Target, an MPN domain-containing protein from bacteria: MRINFYDARIADDSRTILVKEKGINCESQKTDCPEEISRMLKTLLHMDELAEEHIYMIALNHTCKILGMFLISKGTVSESPASPREIFIRAALIGAVQIILCHNHPSGNPVPSECDMELTKRLKAGGELLNIRLADHIIIGRGSYLSFKEAKLL

Starting nanobody, numbered sequentially rather than by an antibody scheme: QVQLVESGGGPVEAGGSLRLSCAASGRINSNYAMAWFRQAPGKEREFLSVLFLESSITSIADSVKGRFTMSRDPAKITVYLQMNGLKPEDTAVYYCAAQSLKGVSNIGNPNSYDDWGQGTQVTVSS

Predicted complex (target, then binder):
Amino acid sequence: MRINFYDARIADDSRTILVKEKGINCESQKTDCPEEISRMLKTLLHMDELAEEHIYMIALNHTCKILGMFLISKGTVSESPASPREIFIRAALIGAVQIILCHNHPSGNPVPSECDMELTKRLKAGGELLNIRLADHIIIGRGSYLSFKEAKLL
Amino acid sequence: QVQLVESGGGPVEAGGSLRLSCAASGRINSNYAMAWFRQAPGKEREFLSVLFLESSITSIADSVKGRFTMSRDPAKITVYLQMNGLKPEDTAVYYCAAQSLKGVSNIGNPNSYDDWGQGTQVTVSS
């Protein structure tokens, strides 16, 4: 099955639109299994090998199928421009009912930082308000991952 | 191997408070999570809270949020469970558990924990 990557751009009339940047074929699309999502992120994006933090959002429809993936930011989460506004604009434009937030820790340790916790808390609250649920937040380490859902941090 | 020793249990009146302690020794390091579970008679072990040793970040199960708080001693690997507003339904054996986070992320599942204490009894009278 094919996973499309989108970017948000400003159109000639100053409105935000989505532009398809690329598509990648993926063997599996199991979005209810954090271990499978972690494997997908490592295989498609090499997230366990990246030298700096990358934040991705996976947008899901009502049947938990992937609508698309978005690169939200590069750099440390504490310096990241990743805000609920930028995430929910993209989710709304693609028609998501659920989202999964994903990022890596170049250190290899998947333990959440305080900044990771605060972003997740804000996205959970915003998702409840907008009916675009934050289904999980997954941190990719070296040879490991942590799911906020599995860790009872959601 | 990690050794865990719980203490601080006992009888308490409804509405009262207790503080449980769990001292960890052996091959435990910052790549571990420590958790509290409880088991009432005839029931499965219930996840209560977790603390990540690297960051000291904690999570509390919804069933006890607002009443229970997990913390750690800054100087040693000892975690605490502060239990306030205790109710008769909190009567159970309380367990401390630890798991290495290498390749494992299911913090709420008892089967993900390799190391367990012997448990300490908490009995809340009405």
């Amino acid at each position: 099955m094919r996973i499309n990557f989108y970017d948000a751009r400003i159109a000639d009339d100053s409105r935000t639109i989505l532009v398809k940047e690329k598509g990648i074929n993926c063997e599996s699309q199991k979005t209810d299994c954090p271990e499978e999502i972690s494997r997908m992120l490592k295989t498609l994006l090499h997230m366990d090998e990246l030298a700096e933090e990358h934040i991705y959002m996976i947008a899901l429809n009502h049947t938990c199928k992937i609508l698309g993936m978005f690169l939200i930011s590069k750099g440390t989460v504490s310096e990241s421009p990743a805000s609920p506004r930028e995430i929910f604009i993209r989710a709304a434009l693609i028609g998501a009912v659920q989202i999964i937030l994903c990022h890596n820790h170049p250190s290899g340790n998947p333990v959440p930082s305080e900044c990771d916790m605060e972003l997740t808390k804000r996205l959970k609250a915003g998702g409840e308000l907008l009916n675009i649920r934050l289904a999980d937040h997954i941190i990719i380490g070296r040879g490991s991952y942590l799911s906020f859902k599995e860790a009872k941090l959601l | 191997q990690v050794q865990l020793v719980e203490s601080g249990g006992g009888p308490v009146e409804a509405g009262g408070s207790l503080r449980l302690s769990c001292a960890a020794s052996g091959r435990i390091n910052s790549n571990y999570a420590m958790a509290w579970f409880r088991q009432a008679p005839g029931k499965e072990r219930e996840f209560l809270s977790v603390l990540f040793l690297e960051s000291s970040i904690t999570s509390i199960a919804d069933s006890v949020k607002g009443r229970f708080t997990m913390s750690r001693d800054p100087a040693k690997i000892t975690v605490y469970l502060q239990m306030n507003g205790l109710k008769p339904e909190d009567t159970a054996v309380y367990y401390c558990a630890a798991q290495s986070l290498k390749g494992v992320s299911n913090i709420g599942n008892p089967n993900s924990y390799d190391d367990w204490g012997q448990g300490t009894q908490v009995t809340v009278s009405s």

All structures and binding effects described here are computed, not measured.

## Asn31Leu + Ser55Gly + Leu101Ala

The first mutant, Asn31Leu + Ser55Gly + Leu101Ala, is predicted to bind more loosely than the starting design. It alters all three of the nanobody's binding loops, CDR1, CDR2 and CDR3 respectively. Neither design settles into a reliable position on the target, so contacts cannot explain the drop. The start remains the current lead.

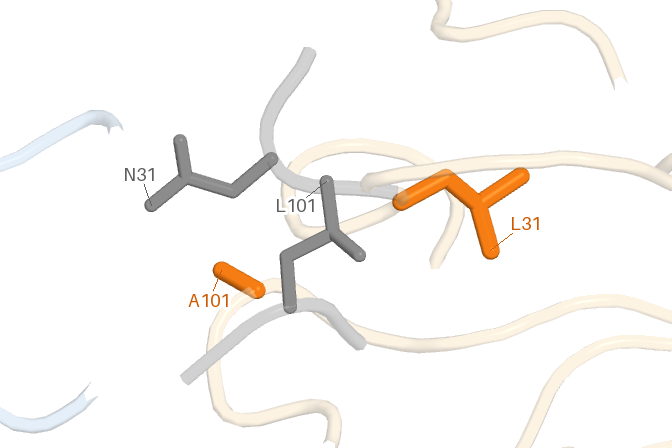
Leu101Ala and Asn31Leu, with the old binder overlaid on the new pose, old side chains gray and new ones orange; target residues, blue in close-ups, are too distant to appear. Each close-up shows one of several predicted models, with close polar atoms joined by dashes; some don't hold up in repeat predictions, and the text doesn't count them.

## Ser55Asn + Lys102Leu + Gly108Ser

Next comes Ser55Asn + Lys102Leu + Gly108Ser, which helps predicted binding and becomes the current lead. A defined pose emerges. In CDR2, Asn55 hydrogen-bonds to the backbone of target Pro112. In CDR3, Ser108 bonds to the backbone of target Glu150 and rests against Lys152, while Leu102 grazes the target's Arg142 to Ser144.

Short polar side chains suit exposed backbone, and removing a lysine near the target's arginine may ease repulsion, but no change can take the credit alone.

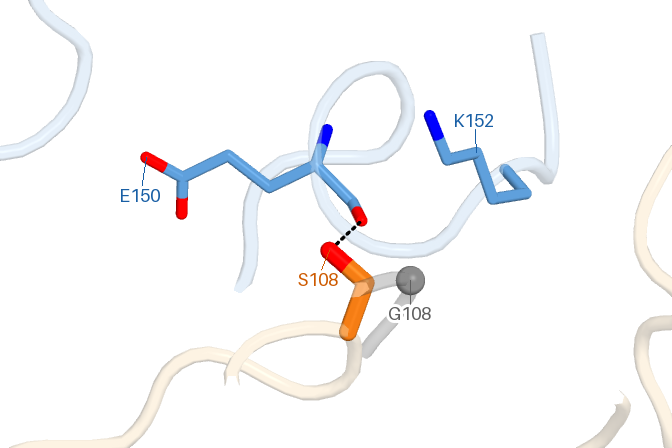
Gly108Ser beside target Glu150 and Lys152.

## Asn31Arg + Ser108Met

When you put Asn31Arg + Ser108Met into the binder, predicted affinity falls. Asn31 hydrogen-bonds to target Asn109, whereas arginine only brushes that loop. Met108 lies against target Glu150 and Lys152 but has no hydroxyl to keep serine's bond. The binder's Phe47, Phe52 and Ile57 each lose a packing contact too, so the longer side chains may disturb the wider fit.

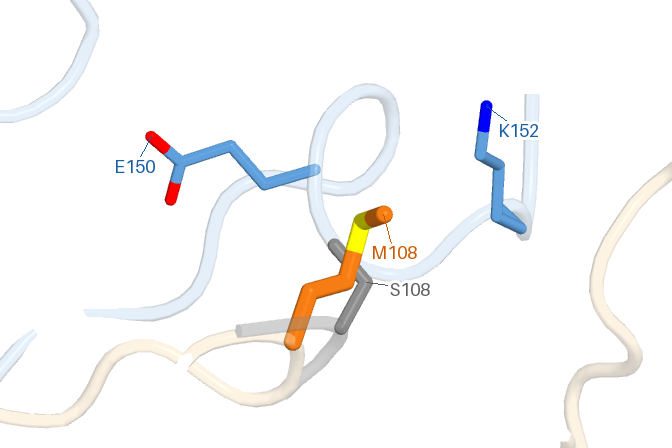
Ser108Met beside target Glu150 and Lys152.

## Gly103Thr + Val104Gly

With Gly103Thr + Val104Gly, the modelled binder is much tighter and takes over as the current lead. The two CDR3 positions make only glancing contact before and after: 103 stays by target Gly143 and Ser144, while 104 shifts from Glu35 and Gly143 toward Ser144 and Tyr145.

Nearby, the binder's Leu102 now packs against target Asn109, and its Ser105 trades a hydrogen bond to target Tyr145 for packing. Moving the flexible glycine along may let the loop sit better, though the contacts hardly explain so large a gain.

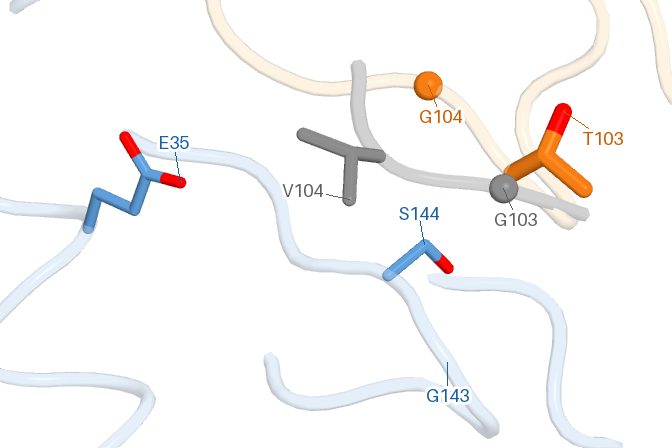
Val104Gly and Gly103Thr near target Glu35, Gly143 and Ser144.

## Ser30Thr + Ser59Glu + Gly104Glu

Let's talk about Ser30Thr + Ser59Glu + Gly104Glu. It badly hurts predicted binding, and no dependable pose remains. In the current lead, Ser30 only skims target Asn109, but CDR2's Ser59 bonds to the backbone of target Ala151 and packs against Leu153. Glutamate cannot donate that bond, and at 104 it may restrict a loop that benefits from glycine's freedom.

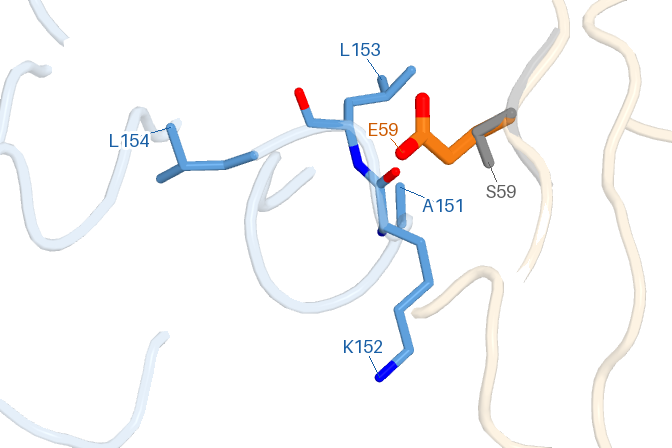
Ser59Glu, overlaid on the earlier design's pose, near target Ala151 to Leu154.

## Ser59Thr + Thr103Ser

Put in Ser59Thr + Thr103Ser, and predicted affinity drops sharply. Thr59 still touches target Leu153, but its hydrogen bond moves from the backbone of Ala151 to that of Lys152, which it also packs against. Ser103 makes the same faint contacts as threonine. The result is surprising for one methyl group added and another removed, and the contacts offer no clear cause.

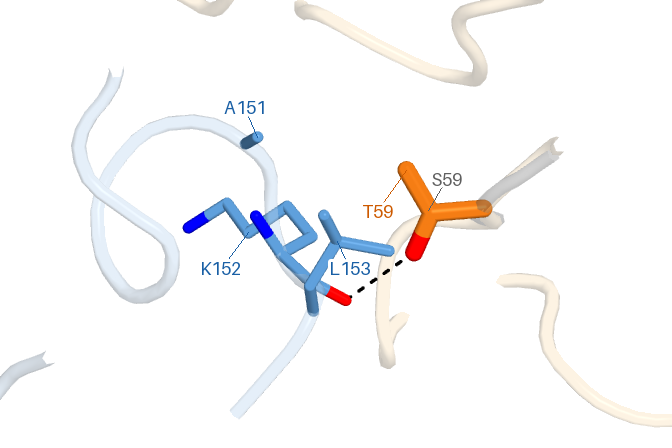
Ser59Thr beside target Ala151, Lys152 and Leu153.

## Val50Ala + Leu101Ile + Leu102Phe

Testing Val50Ala + Leu101Ile + Leu102Phe gives a binder predicted to be about as tight as the current lead, which stays in place. Ala50 gives up a marginal contact with target Ala151. Ile101 keeps target Val111 but loses leucine's packing on Pro110 and its backbone bond to Ser144. Phe102 only brushes target Asn109.

The binder's Asn31 also loses its hydrogen bond, while its Ser108 gains packing on target Lys152. Evidently, a shorter contact list need not mean weaker predicted binding.

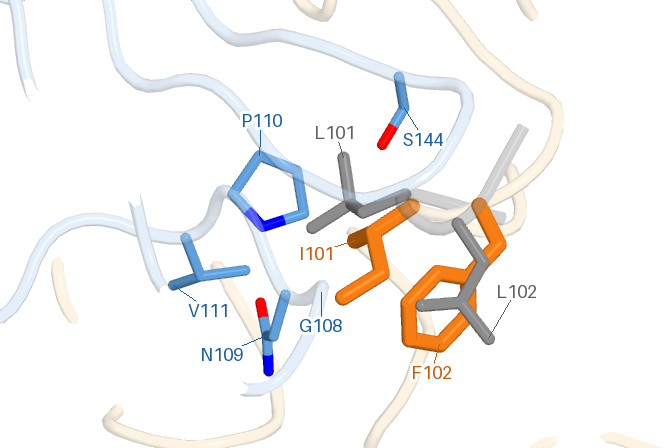
Leu101Ile and Leu102Phe near target Gly108 to Val111 and Ser144.

## Phe52Tyr + Ile107Leu

Now for Phe52Tyr + Ile107Leu, which does great harm to predicted binding and leaves the pose uncertain. In the current lead, Phe52 sits against a hydrophobic patch formed by target Val111, Pro112, Leu146 and Leu153, and Ile107 packs on target Leu146 and Ala151. Tyrosine's hydroxyl may find no partner there, or leucine's different branching may fit poorly.

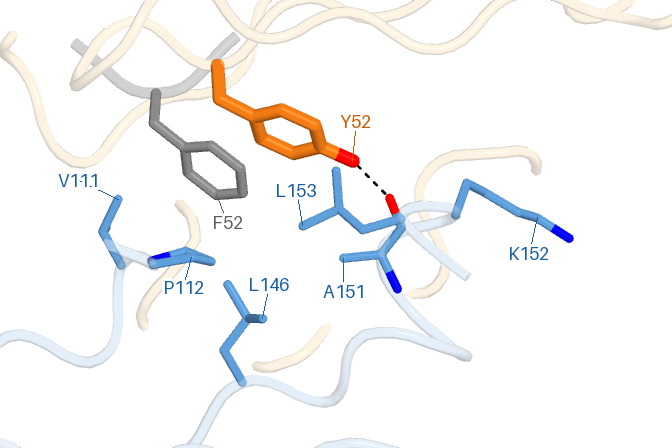
Phe52Tyr among target Val111, Pro112, Leu146 and Leu153.

## Leu102Trp + Asn106Phe

When Leu102Trp + Asn106Phe goes into CDR3, computed affinity falls steeply. Leu102 and Asn106 pack against target Asn109 and Glu150 respectively, but the mutant has no trustworthy pose. Both replacements put large rings beside polar residues. Phenylalanine at 102 was tolerated in the previous three-change mutant, so the trouble may be tryptophan's extra bulk or the loss of polarity at 106.

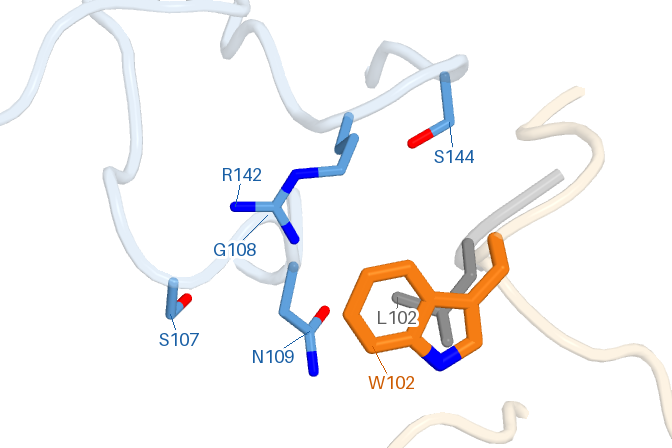
Leu102Trp near target Ser107 to Asn109, Arg142 and Ser144.

## Leu101Met + Asp114Asn

The pair Leu101Met + Asp114Asn yields a tighter predicted binder and becomes the current lead. Like leucine, Met101 packs against target Pro110 and Val111 and bonds through its backbone to Ser144. Position 114 makes no lasting target contact either way.

The binder's Gly104 gains a backbone-to-backbone hydrogen bond with target Tyr145, although its Phe52 loses touch with Leu153. Flexible methionine may let CDR3 settle against that target strand, but removing the charge at 114 could also contribute.

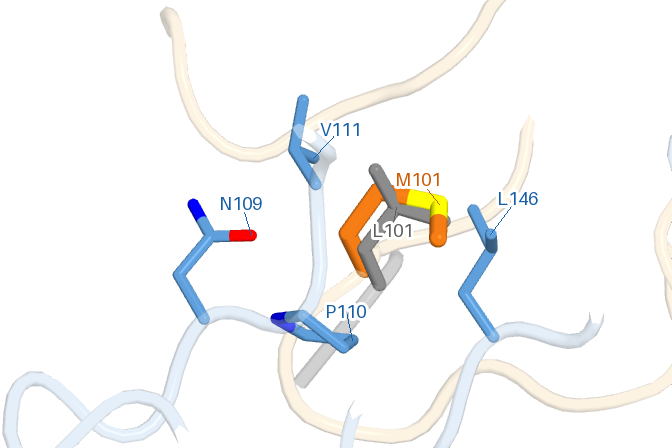
Leu101Met beside target Asn109, Pro110, Val111 and Leu146.

## Asn31His + Phe52Leu + Ser59Asp

Consider Asn31His + Phe52Leu + Ser59Asp, which severely weakens predicted binding and leaves no reliable pose. It disturbs Asn31's bond to target Asn109, Phe52's hydrophobic packing, and Ser59's bonds, which now reach the backbone of both target Ala151 and Lys152. Leucine offers less surface than phenylalanine, and aspartate lacks serine's donor, so there are several plausible culprits.

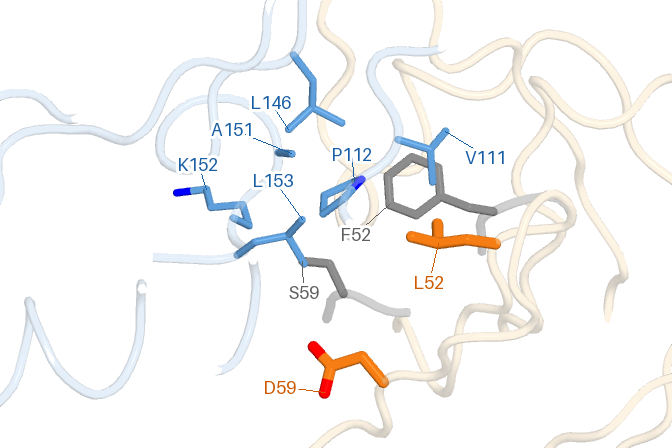
Phe52Leu and Ser59Asp near target Val111, Pro112, Leu146 and Ala151 to Leu153.

## Phe52Ile + Asn55Val

With Phe52Ile + Asn55Val in CDR2, predicted affinity declines. Ile52 keeps target Val111 but no longer reaches Pro112 or Leu146. Val55 also packs on Val111, giving up asparagine's bond to the Pro112 backbone. The binder's Asn31 and Ser59 each lose a hydrogen bond, and the contacts gained elsewhere apparently do not compensate. Being hydrophobic seems insufficient here without the right reach and polar partners.

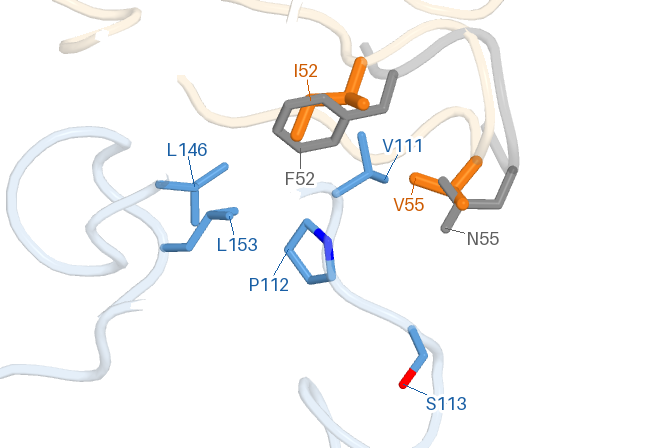
Phe52Ile and Asn55Val near target Val111 to Ser113, Leu146 and Leu153.

## Asn55Trp + Ser59Phe + Thr103Arg

Evaluating Asn55Trp + Ser59Phe + Thr103Arg gives a far looser predicted binder with no settled pose. Asn55 and Ser59 both bond to target backbone in the current lead, and bulky rings probably cannot fit the same way. Arginine at 103, where threonine lightly touches target Gly143 and Ser144, might also be repelled by the target's neighboring Arg142.

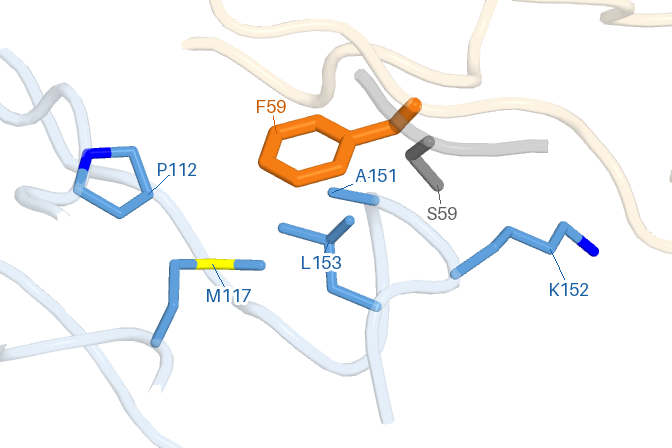
Ser59Phe near target Pro112, Met117 and Ala151 to Leu153.

## Glu54Arg + Ser59Arg

Let's turn to Glu54Arg + Ser59Arg. Predicted binding suffers greatly, and the pose is again unresolved. CDR2's Glu54 hydrogen-bonds to target Asn109, and arginine turns that acceptor into a donor of opposite charge. At 59, a long, positive side chain replaces a small hydroxyl beside target Lys152, so crowding or repulsion may contribute.

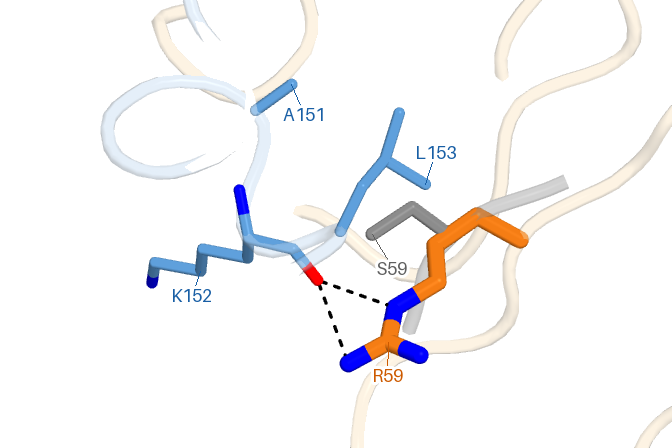
Ser59Arg beside target Ala151, Lys152 and Leu153.

## Ser59Ile + Leu102Ile + Ser108Asn

When you introduce Ser59Ile + Leu102Ile + Ser108Asn, modelled affinity plunges. Locally, two changes add contacts. Ile102 keeps target Asn109 and adds Gly108 and a backbone bond to Ser144, while Asn108 bonds to the backbone of target Ala151 as well as Glu150.

Ile59, however, keeps only the packing on target Leu153 and loses serine's hydrogen bonds. The binder's Gly104 loses its bond to target Tyr145, and its Phe47 and Ile57 shed contacts. These losses plausibly outweigh the gains.

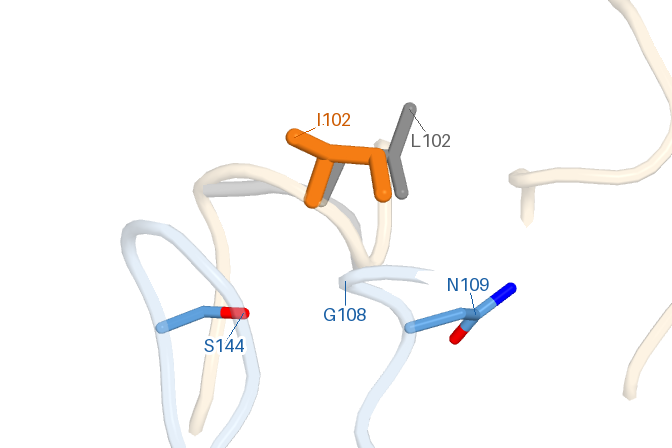
Leu102Ile beside target Gly108, Asn109 and Ser144.

## Met101Leu + Ser108Gly

Met101Leu + Ser108Gly restores two starting residues, and the result is predicted to bind far more weakly than the current lead. Leu101 keeps the bond to target Ser144 but loses the packing on Pro110 and Val111. Gly108 bonds to target Glu150 through its own backbone, and the binder's Gly104 loses its bond to Tyr145. Since earlier leads carried Leu101, losing Ser108 may explain much of the drop, though neither change is tested alone.

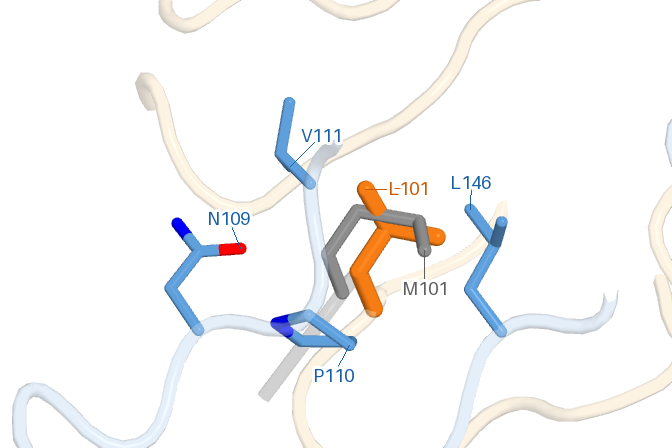
Met101Leu beside target Asn109, Pro110, Val111 and Leu146.

## What this target wants

The best design carries Ser55Asn + Leu101Met + Lys102Leu + Gly103Thr + Val104Gly + Gly108Ser + Asp114Asn. It has a confidently modelled interface and is predicted to bind far better than the start.

Its sequence: QVQLVESGGGPVEAGGSLRLSCAASGRINSNYAMAWFRQAPGKEREFLSVLFLENSITSIADSVKGRFTMSRDPAKITVYLQMNGLKPEDTAVYYCAAQSMLTGSNISNPNSYNDWGQGTQVTVSS

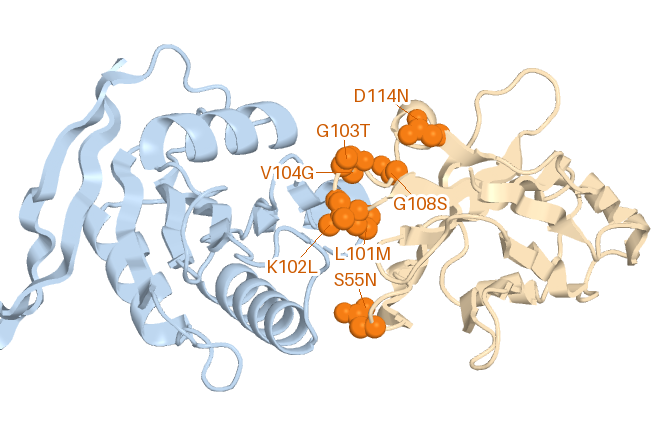
The whole final complex, with the target pale blue, the binder pale orange and side chains that differ from the start as orange spheres.

The predictions favor well-fitted hydrophobic side chains: Phe52 on target Val111, Pro112 and Leu146, Met101 on Pro110 and Val111, and Ile107 on Ala151. The binder's Leu102 adds packing on target Asn109, its Ile57 on the Ser113 to Met117 region, and its framework Phe47 on Lys152.

Around these, they favor compact polar side chains that bond to target backbone: Asn55 to Pro112, Ser59 to Ala151 and Lys152, and Ser108 to Glu150. The binder's Asn31 and Glu54 both bond to target Asn109, and its Asn106 to Glu150. Within CDR3, the preferred pairing is Thr103 with Gly104, whose backbone meets target Tyr145.

They argue against bulky or charged replacements for the small polar residues, and against replacing Ser59 or Phe52, where every mutant is predicted to bind worse, even with conservative swaps. Because the changes always come in groups, these recurring patterns are firmer guides than any single result.